Minibinder design against an Amycolatopsis HxlR-type protein

The surface covered by the binder took in two helices of the target, one presenting a pair of aspartates and the other an asparagine and an arginine, along with a glycine-rich loop bearing a phenylalanine. The target was an HTH hxlR-type domain-containing protein from Amycolatopsis, possibly a single domain of it, and the binder was a three-helix minibinder of 91 residues. All structures and binding effects described here came from a prediction model, and none from laboratory measurement.

Target sequence: MTDLVPDEDIPYRQAVLEGLRVTRGDWTVAVLSTLALGKLAYSDIVDSVNATEDRIGWRSHDRPLSNRVLTNTLRRLEEDNLVARTEKGGRGRTFDGVDYQLTEAGQELLIALRPLASWAEKYRGARSSTPKA

Starting binder sequence: SRRRRRLRRRYRRLRRRHRRFRARAKAVALQPEPSPAEIRSLLAEAERLKADMQAFRRDYAGEGKEEREDAEDIIEKSIEPNIAQIREALQ

Modelled complex:
Amino acid sequence: MTDLVPDEDIPYRQAVLEGLRVTRGDWTVAVLSTLALGKLAYSDIVDSVNATEDRIGWRSHDRPLSNRVLTNTLRRLEEDNLVARTEKGGRGRTFDGVDYQLTEAGQELLIALRPLASWAEKYRGARSSTPKA
Amino acid sequence: SRRRRRLRRRYRRLRRRHRRFRARAKAVALQPEPSPAEIRSLLAEAERLKADMQAFRRDYAGEGKEEREDAEDIIEKSIEPNIAQIREALQ
């Protein structure tokens, strides 16, 4: 039961590499996770991401998400069809600007990441224990 | 340096004004019948904030690349779309 990559698993290896590529970037998962709660306007995304970091103590990031990094992150997520823009109608009264929301693919990607998060939690002590170093 | 610290303070004040403007804009949008005068006042606030962020970018040209780029994105991605929507509400 140790044959994890038989000859027919080349598509699996390639698919894993594709998944890793679309999740790259320091803020990608934070932005996706923030949008999982519902659509948000551009400036509300940056505020919500940074408010979450304040609450959890900046464990994953050492500086705030900037608007330029958010802009670049959103552009890439749109190109990969993980996030979509929703423009509000020109005749309806809204002063929030353009909203962003997860696509179905974006929602499914977050679900697909859950086993990876469980793995990371399970082995955290083995990787980052200061007394063992 | 003193100039770098002054740049950061000025930018932080602009960011606070932007947050307050967004909160006001949302509140006005939720009113059943905001007066044209209130909508014009909101538009004037947005135009002044845009102008002050643009002045910041000019005054510190060659410095504060991160802050100037951040301001550019706020102008493009937040303030200008808000202005367009507020102007539509006056038509």

Each step edited the binder and was compared with the current lead, which at first was the starting design.

Step 1. E69A/E72I/P81S was predicted to impair binding severely. In the binder's third helix, E69 and E72 had both formed salt bridges with target R68, while P81 only grazed target G97. The model could not place the variant reliably. Removing both negative charges beside an arginine was a plausible cause, but the three edits could not be separated. None was kept.

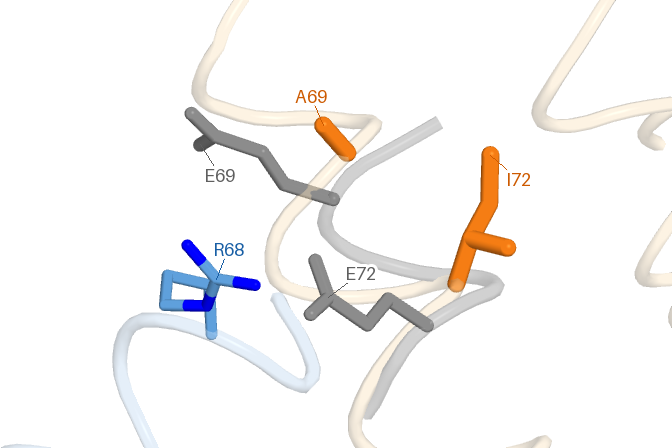
E69A and E72I near target R68, with the variant laid onto the starting design's pose, old side chains in gray, new ones in orange and target residues in blue. Each close-up shows one of several predicted models, with close polar atoms joined by dashes; the text follows the consensus of the predictions, so the two can differ.

Step 2. With I39L, predicted affinity fell sharply. I39, in the binder's second helix, had no steady contact with the target, yet the variant had no dependable binding pose. Leucine branches differently from isoleucine and might have disturbed the binder's own packing, but the interface contacts did not explain the result. Isoleucine stayed.

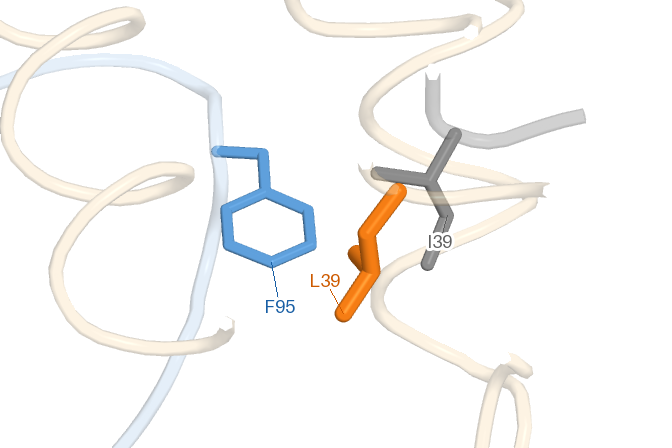
I39L, shown with target F95.

Step 3. R19F/A25G/E88G made the binder far less likely to bind, by the model. In its first helix, R19 had lain just within reach of target D47 and A25 just within reach of target F95; E88, in its third helix, had no consistent partner. No trustworthy complex emerged. Two new glycines could have loosened the helices, and phenylalanine removed a positive charge near an aspartate, though no single edit could be blamed. The set was dropped.

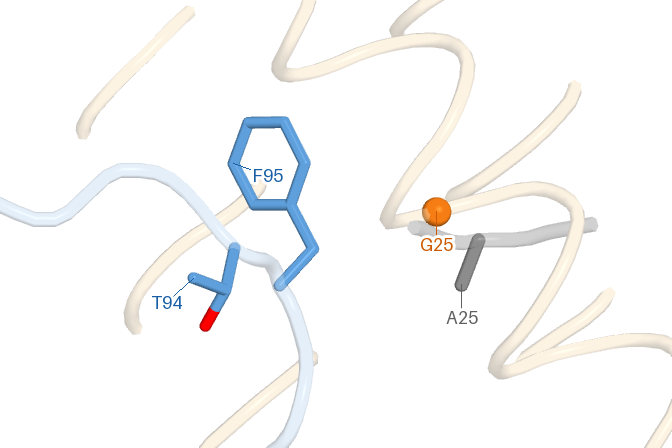
A25G, shown with target T94 and F95.

Step 4. I86M was expected to reduce affinity greatly. Binder I86, in the third helix, had rested against the ring of target F95, as did binder V28, A29, L42 and A89. With methionine the model found no convincing placement. A longer, more flexible chain may have suited this nonpolar cluster less well than compact isoleucine, which was retained.

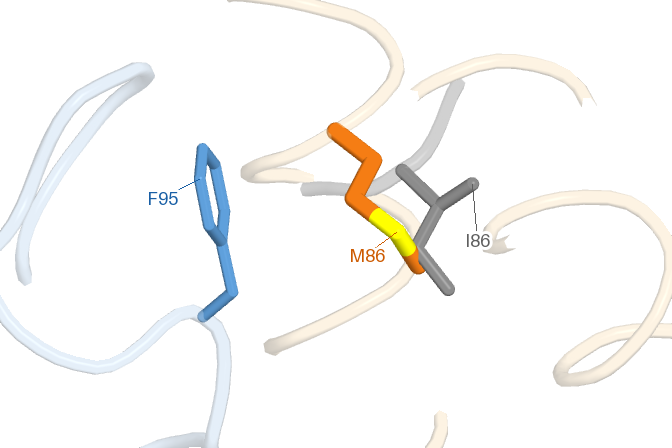
I86M beside target F95.

Step 5. Q85M was predicted to weaken binding substantially. Binder Q85, in the third helix, had lain along target T94, F95 and G97 and hydrogen bonded to the backbone of D96 and G97. The variant's pose was too uncertain to read. Methionine is similar in size to glutamine but lacks its amide, so it probably left the loop's exposed backbone without a good partner. The edit was discarded.

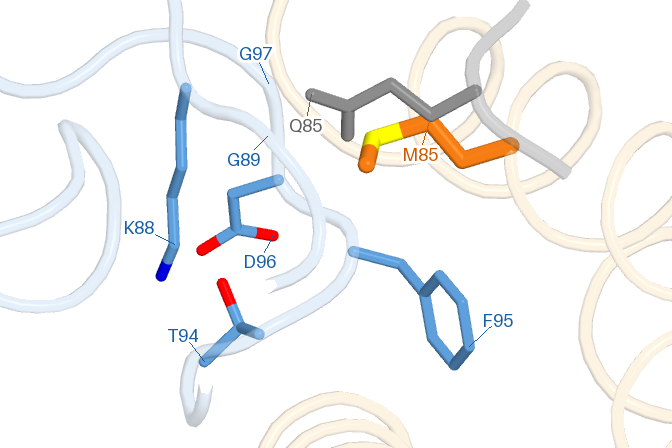
Q85M, shown with target K88, G89 and T94 through G97.

Step 6. Predicted affinity decreased steeply with D73V. From the third helix, binder D73 had touched target N67, formed both a salt bridge and a backbone hydrogen bond with R68, and hydrogen bonded to T71. The model gave no reliable arrangement for the variant. Valine can make none of those polar side-chain interactions and is a mediocre helix former, either of which could account for the loss. Aspartate remained.

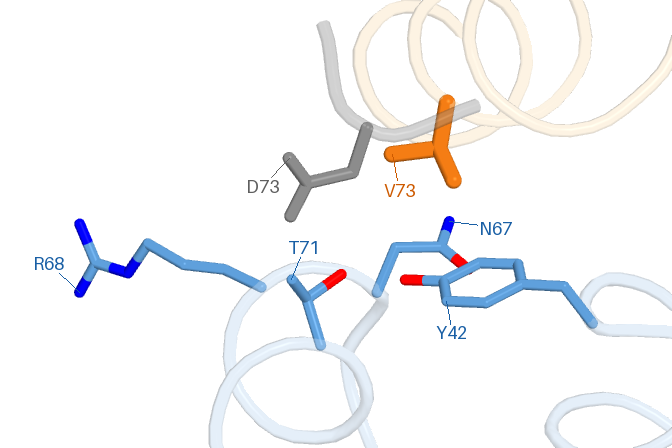
D73V, shown with target Y42, N67, R68 and T71.

Step 7. E72N was predicted to impair binding. The salt bridge from binder E72 to target R68 disappeared, and the shorter, neutral asparagine found no lasting contact. Also lost were the hydrogen bonds from binder E69 to target R68 and binder D73 to target T71, and the salt bridge from binder R22 to target D47. This single edit suggested that the charge at 72 helped seat the third helix, in keeping with step 1. It was not carried forward.

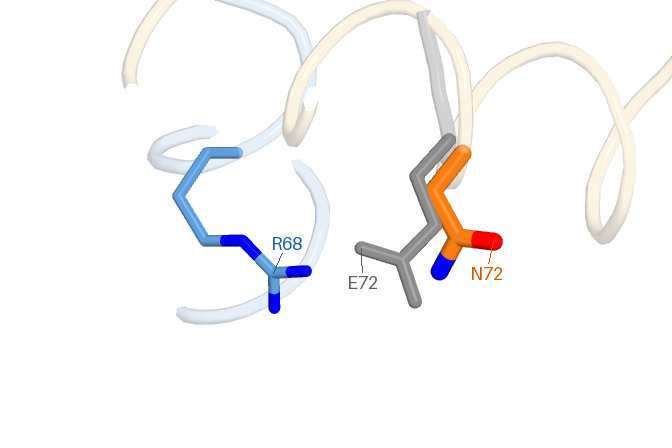
E72N near target R68.

Step 8. V28L was expected to reduce affinity. Leucine at this first-helix position still touched target F95, as valine had. However, binder A29 lost its backbone hydrogen bond to target R93, binder Q85 came away from F95, and binder D73 lost its bond to target T71. The bulkier side chain may have nudged the target loop out of position. The starting design was still the current lead.

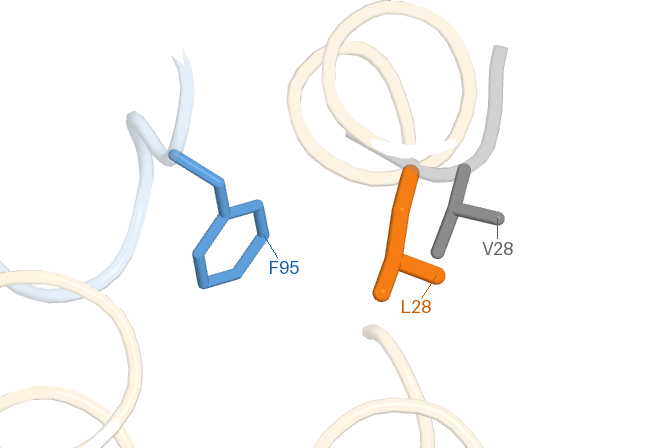
V28L beside target F95.

Step 9. R15L/Q31E/R57A was predicted to improve binding. Binder R15, in the first helix, had only brushed target N67, and R57, in the second, had no steady contact. Q31, in the loop between them, had made a backbone hydrogen bond to target R93. None of the replacements held a consistent contact, and binder A29 and P34 also let go of R93, while binder K26 left target D96. In exchange, binder D70 and N82 gained hydrogen bonds to the backbone of target R68 and F95, respectively. Lowering the positive charge of this arginine-rich binder may have helped, but no edit could be credited individually. All three passed into the current lead.

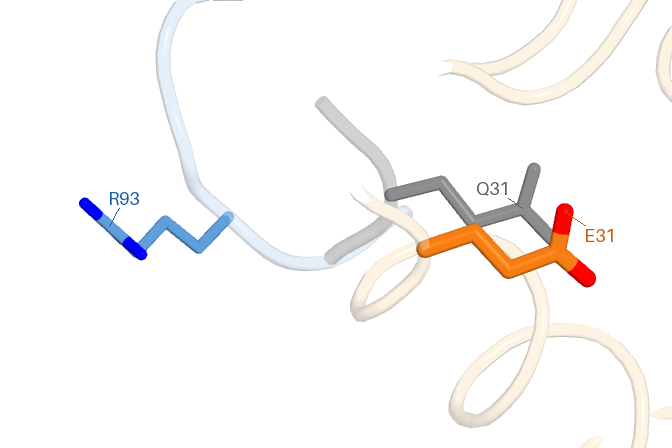
Q31E near target R93.

Step 10. I86M, made on this new background, left the binder less likely to bind, by the model. Methionine kept the contact with target F95. Binder Q85 gained hydrogen bonds to the backbone of target D96 and G97, though it fitted less closely against G97, and binder K26 touched D96 again. Binder S78, meanwhile, lost its hydrogen bond to target S43. Together with step 4, this suggested that the shape of isoleucine mattered beyond simply reaching F95. The edit was set aside.

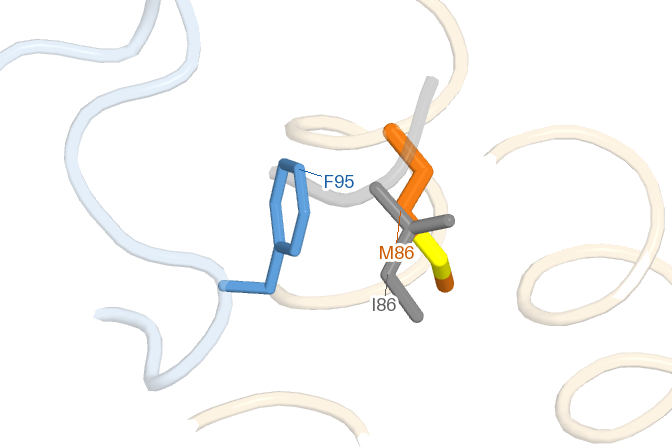
I86M beside target F95, in the design carrying R15L/Q31E/R57A.

Step 11. With A89V, predicted affinity decreased. In the current lead, binder A89, near the end of the third helix, made only glancing contact with target F95, whereas valine pressed against both F95 and target R91. The added contact did not explain the decline, although a beta-branched residue might have crowded the loop or strained the helix end. Alanine was kept.

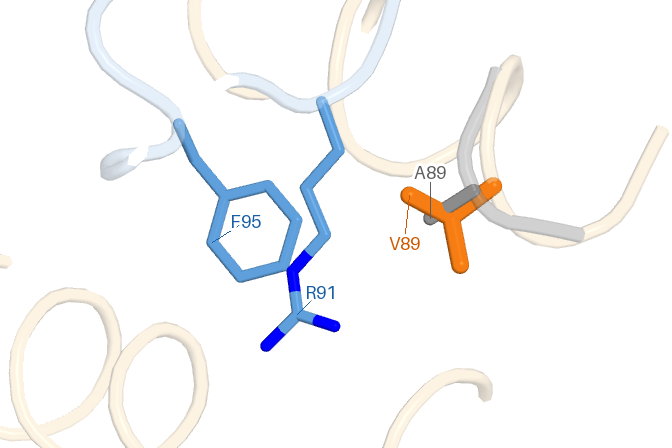
A89V, shown with target R91 and F95.

Step 12. K26R left predicted affinity essentially unchanged. Binder K26, in the first helix, had formed a salt bridge with target D44, and arginine's broader charged group reached both D44 and D96. The extra bridge brought no evident benefit, perhaps because exposed ion pairs compete with water. The current lead kept lysine.

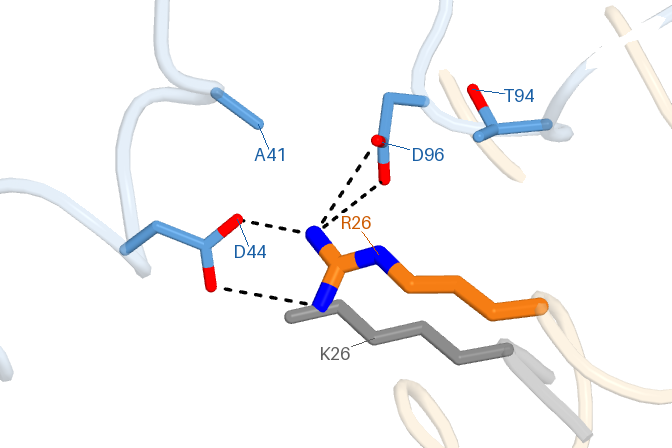
K26R, shown with target A41, D44, T94 and D96.

Step 13. D70S was expected to enhance affinity. Binder D70, in the third helix, had hydrogen bonded to the side chain of target N67 and the backbone of N67 and R68. Serine stayed against N67 but kept only the bond to R68. Binder A29 and E31 made backbone hydrogen bonds to target R93 and binder K26 returned to target D96, while binder E69 and N82 lost their hydrogen bonds to target R68 and F95. A small neutral hydroxyl may have been easier to bury here than a carboxylate. D70S joined the current lead.

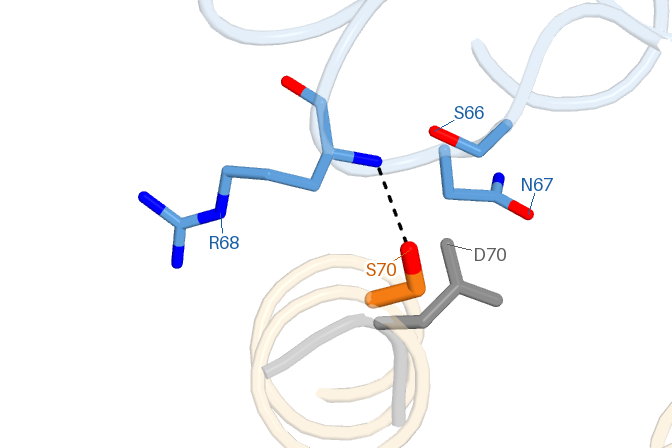
D70S, shown with target S66, N67 and R68.

Step 14. V28I/A29Q/E69R was predicted to weaken binding markedly. Binder I28 touched target F95 much as valine had. Binder A29 had nestled against target R93, T94 and F95, with a backbone hydrogen bond to R93; glutamine kept only the T94 contact and bonded to the F95 backbone instead. E69R replaced a salt bridge to target R68 with two positive charges side by side. Repulsion there and crowding at the loop were both plausible, and their shares could not be told apart. The edits were not adopted.

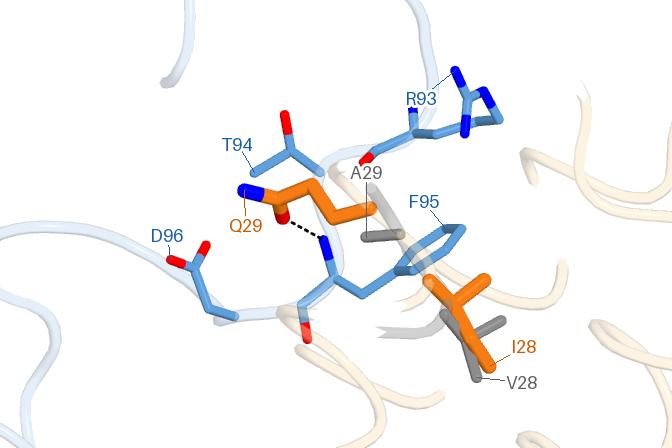
A29Q and V28I, shown with target R93 through D96.

Step 15. K26R, now alongside D70S, made no appreciable difference to predicted binding. Binder K26 already bridged to target D44 and touched D96, and arginine kept both contacts while adding a salt bridge to D96. As in step 12, either positive side chain seemed to serve this acidic patch. Lysine was left in place.

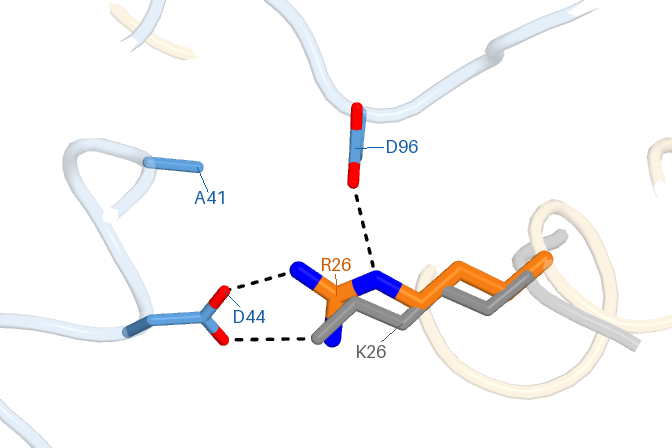
K26R in the design carrying D70S, shown with target A41, D44 and D96.

Step 16. K77L was predicted to strengthen binding. Binder K77, in the third helix, had leaned on target Y42 with its charge close to target R85. Leucine kept the Y42 contact, added one with target T71 and removed the clash of like charges. Binder A25 settled against target F95 and binder P81 against target G97 and V98, although the contacts of binder K26 with target D96 and binder Q85 with target T94 lapsed. Better nonpolar packing and relief of repulsion probably both contributed. The edit was kept.

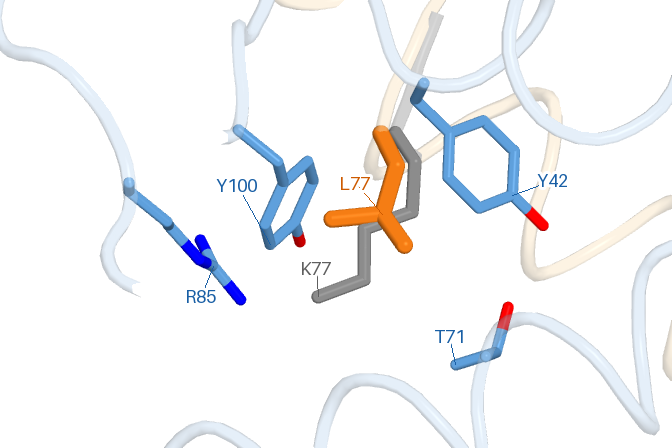
K77L, shown with target Y42, T71, R85 and Y100.

The best design overall carried R15L/Q31E/R57A/D70S/K77L. Its predicted binding was far better than that of the starting design, and the model was confident of its interface.

Final binder sequence: SRRRRRLRRRYRRLLRRHRRFRARAKAVALEPEPSPAEIRSLLAEAERLKADMQAFARDYAGEGKEERESAEDIIELSIEPNIAQIREALQ

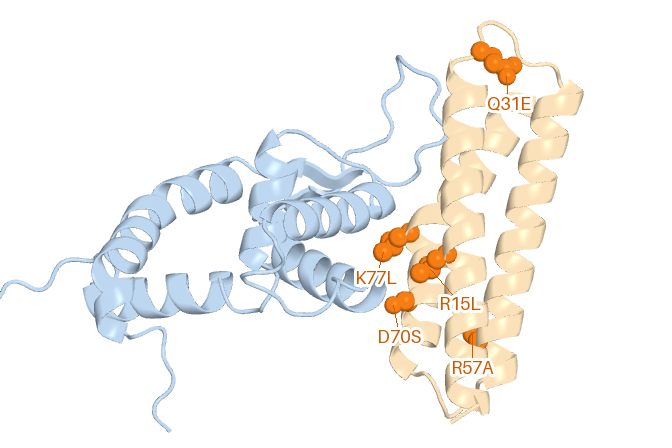
The whole final complex, with the target in pale blue, the binder in pale orange and side chains that differ from the start as orange spheres.

The predictions favored a close nonpolar cradle for target F95, formed in the final design by binder A25, A29, L42, I86 and A89, with Q85 and N82 hydrogen bonding to the adjacent loop backbone. Extra bulk or a change of shape there, as in V28L, I86M and A89V, was disfavored, as was removing the amide at 85. Binder I39 was also best left alone, despite having no steady target contact.

Around target N67, R68 and T71, the predictions favored acidic residues at binder 72 and 73, and probably at 69, which was only edited in combination. Binder 70 did better with small, neutral serine, and binder 77 with leucine against target Y42 and T71. Target D44 and D47 were met by positive side chains at binder 19, 22 and 26, with lysine and arginine equivalent at 26, and target S43 by the hydroxyl of binder S78. On the model's evidence, the things to avoid were positive charge facing target R68 or R85, loss of the acids that paired with R68, and crowding of the F95 loop.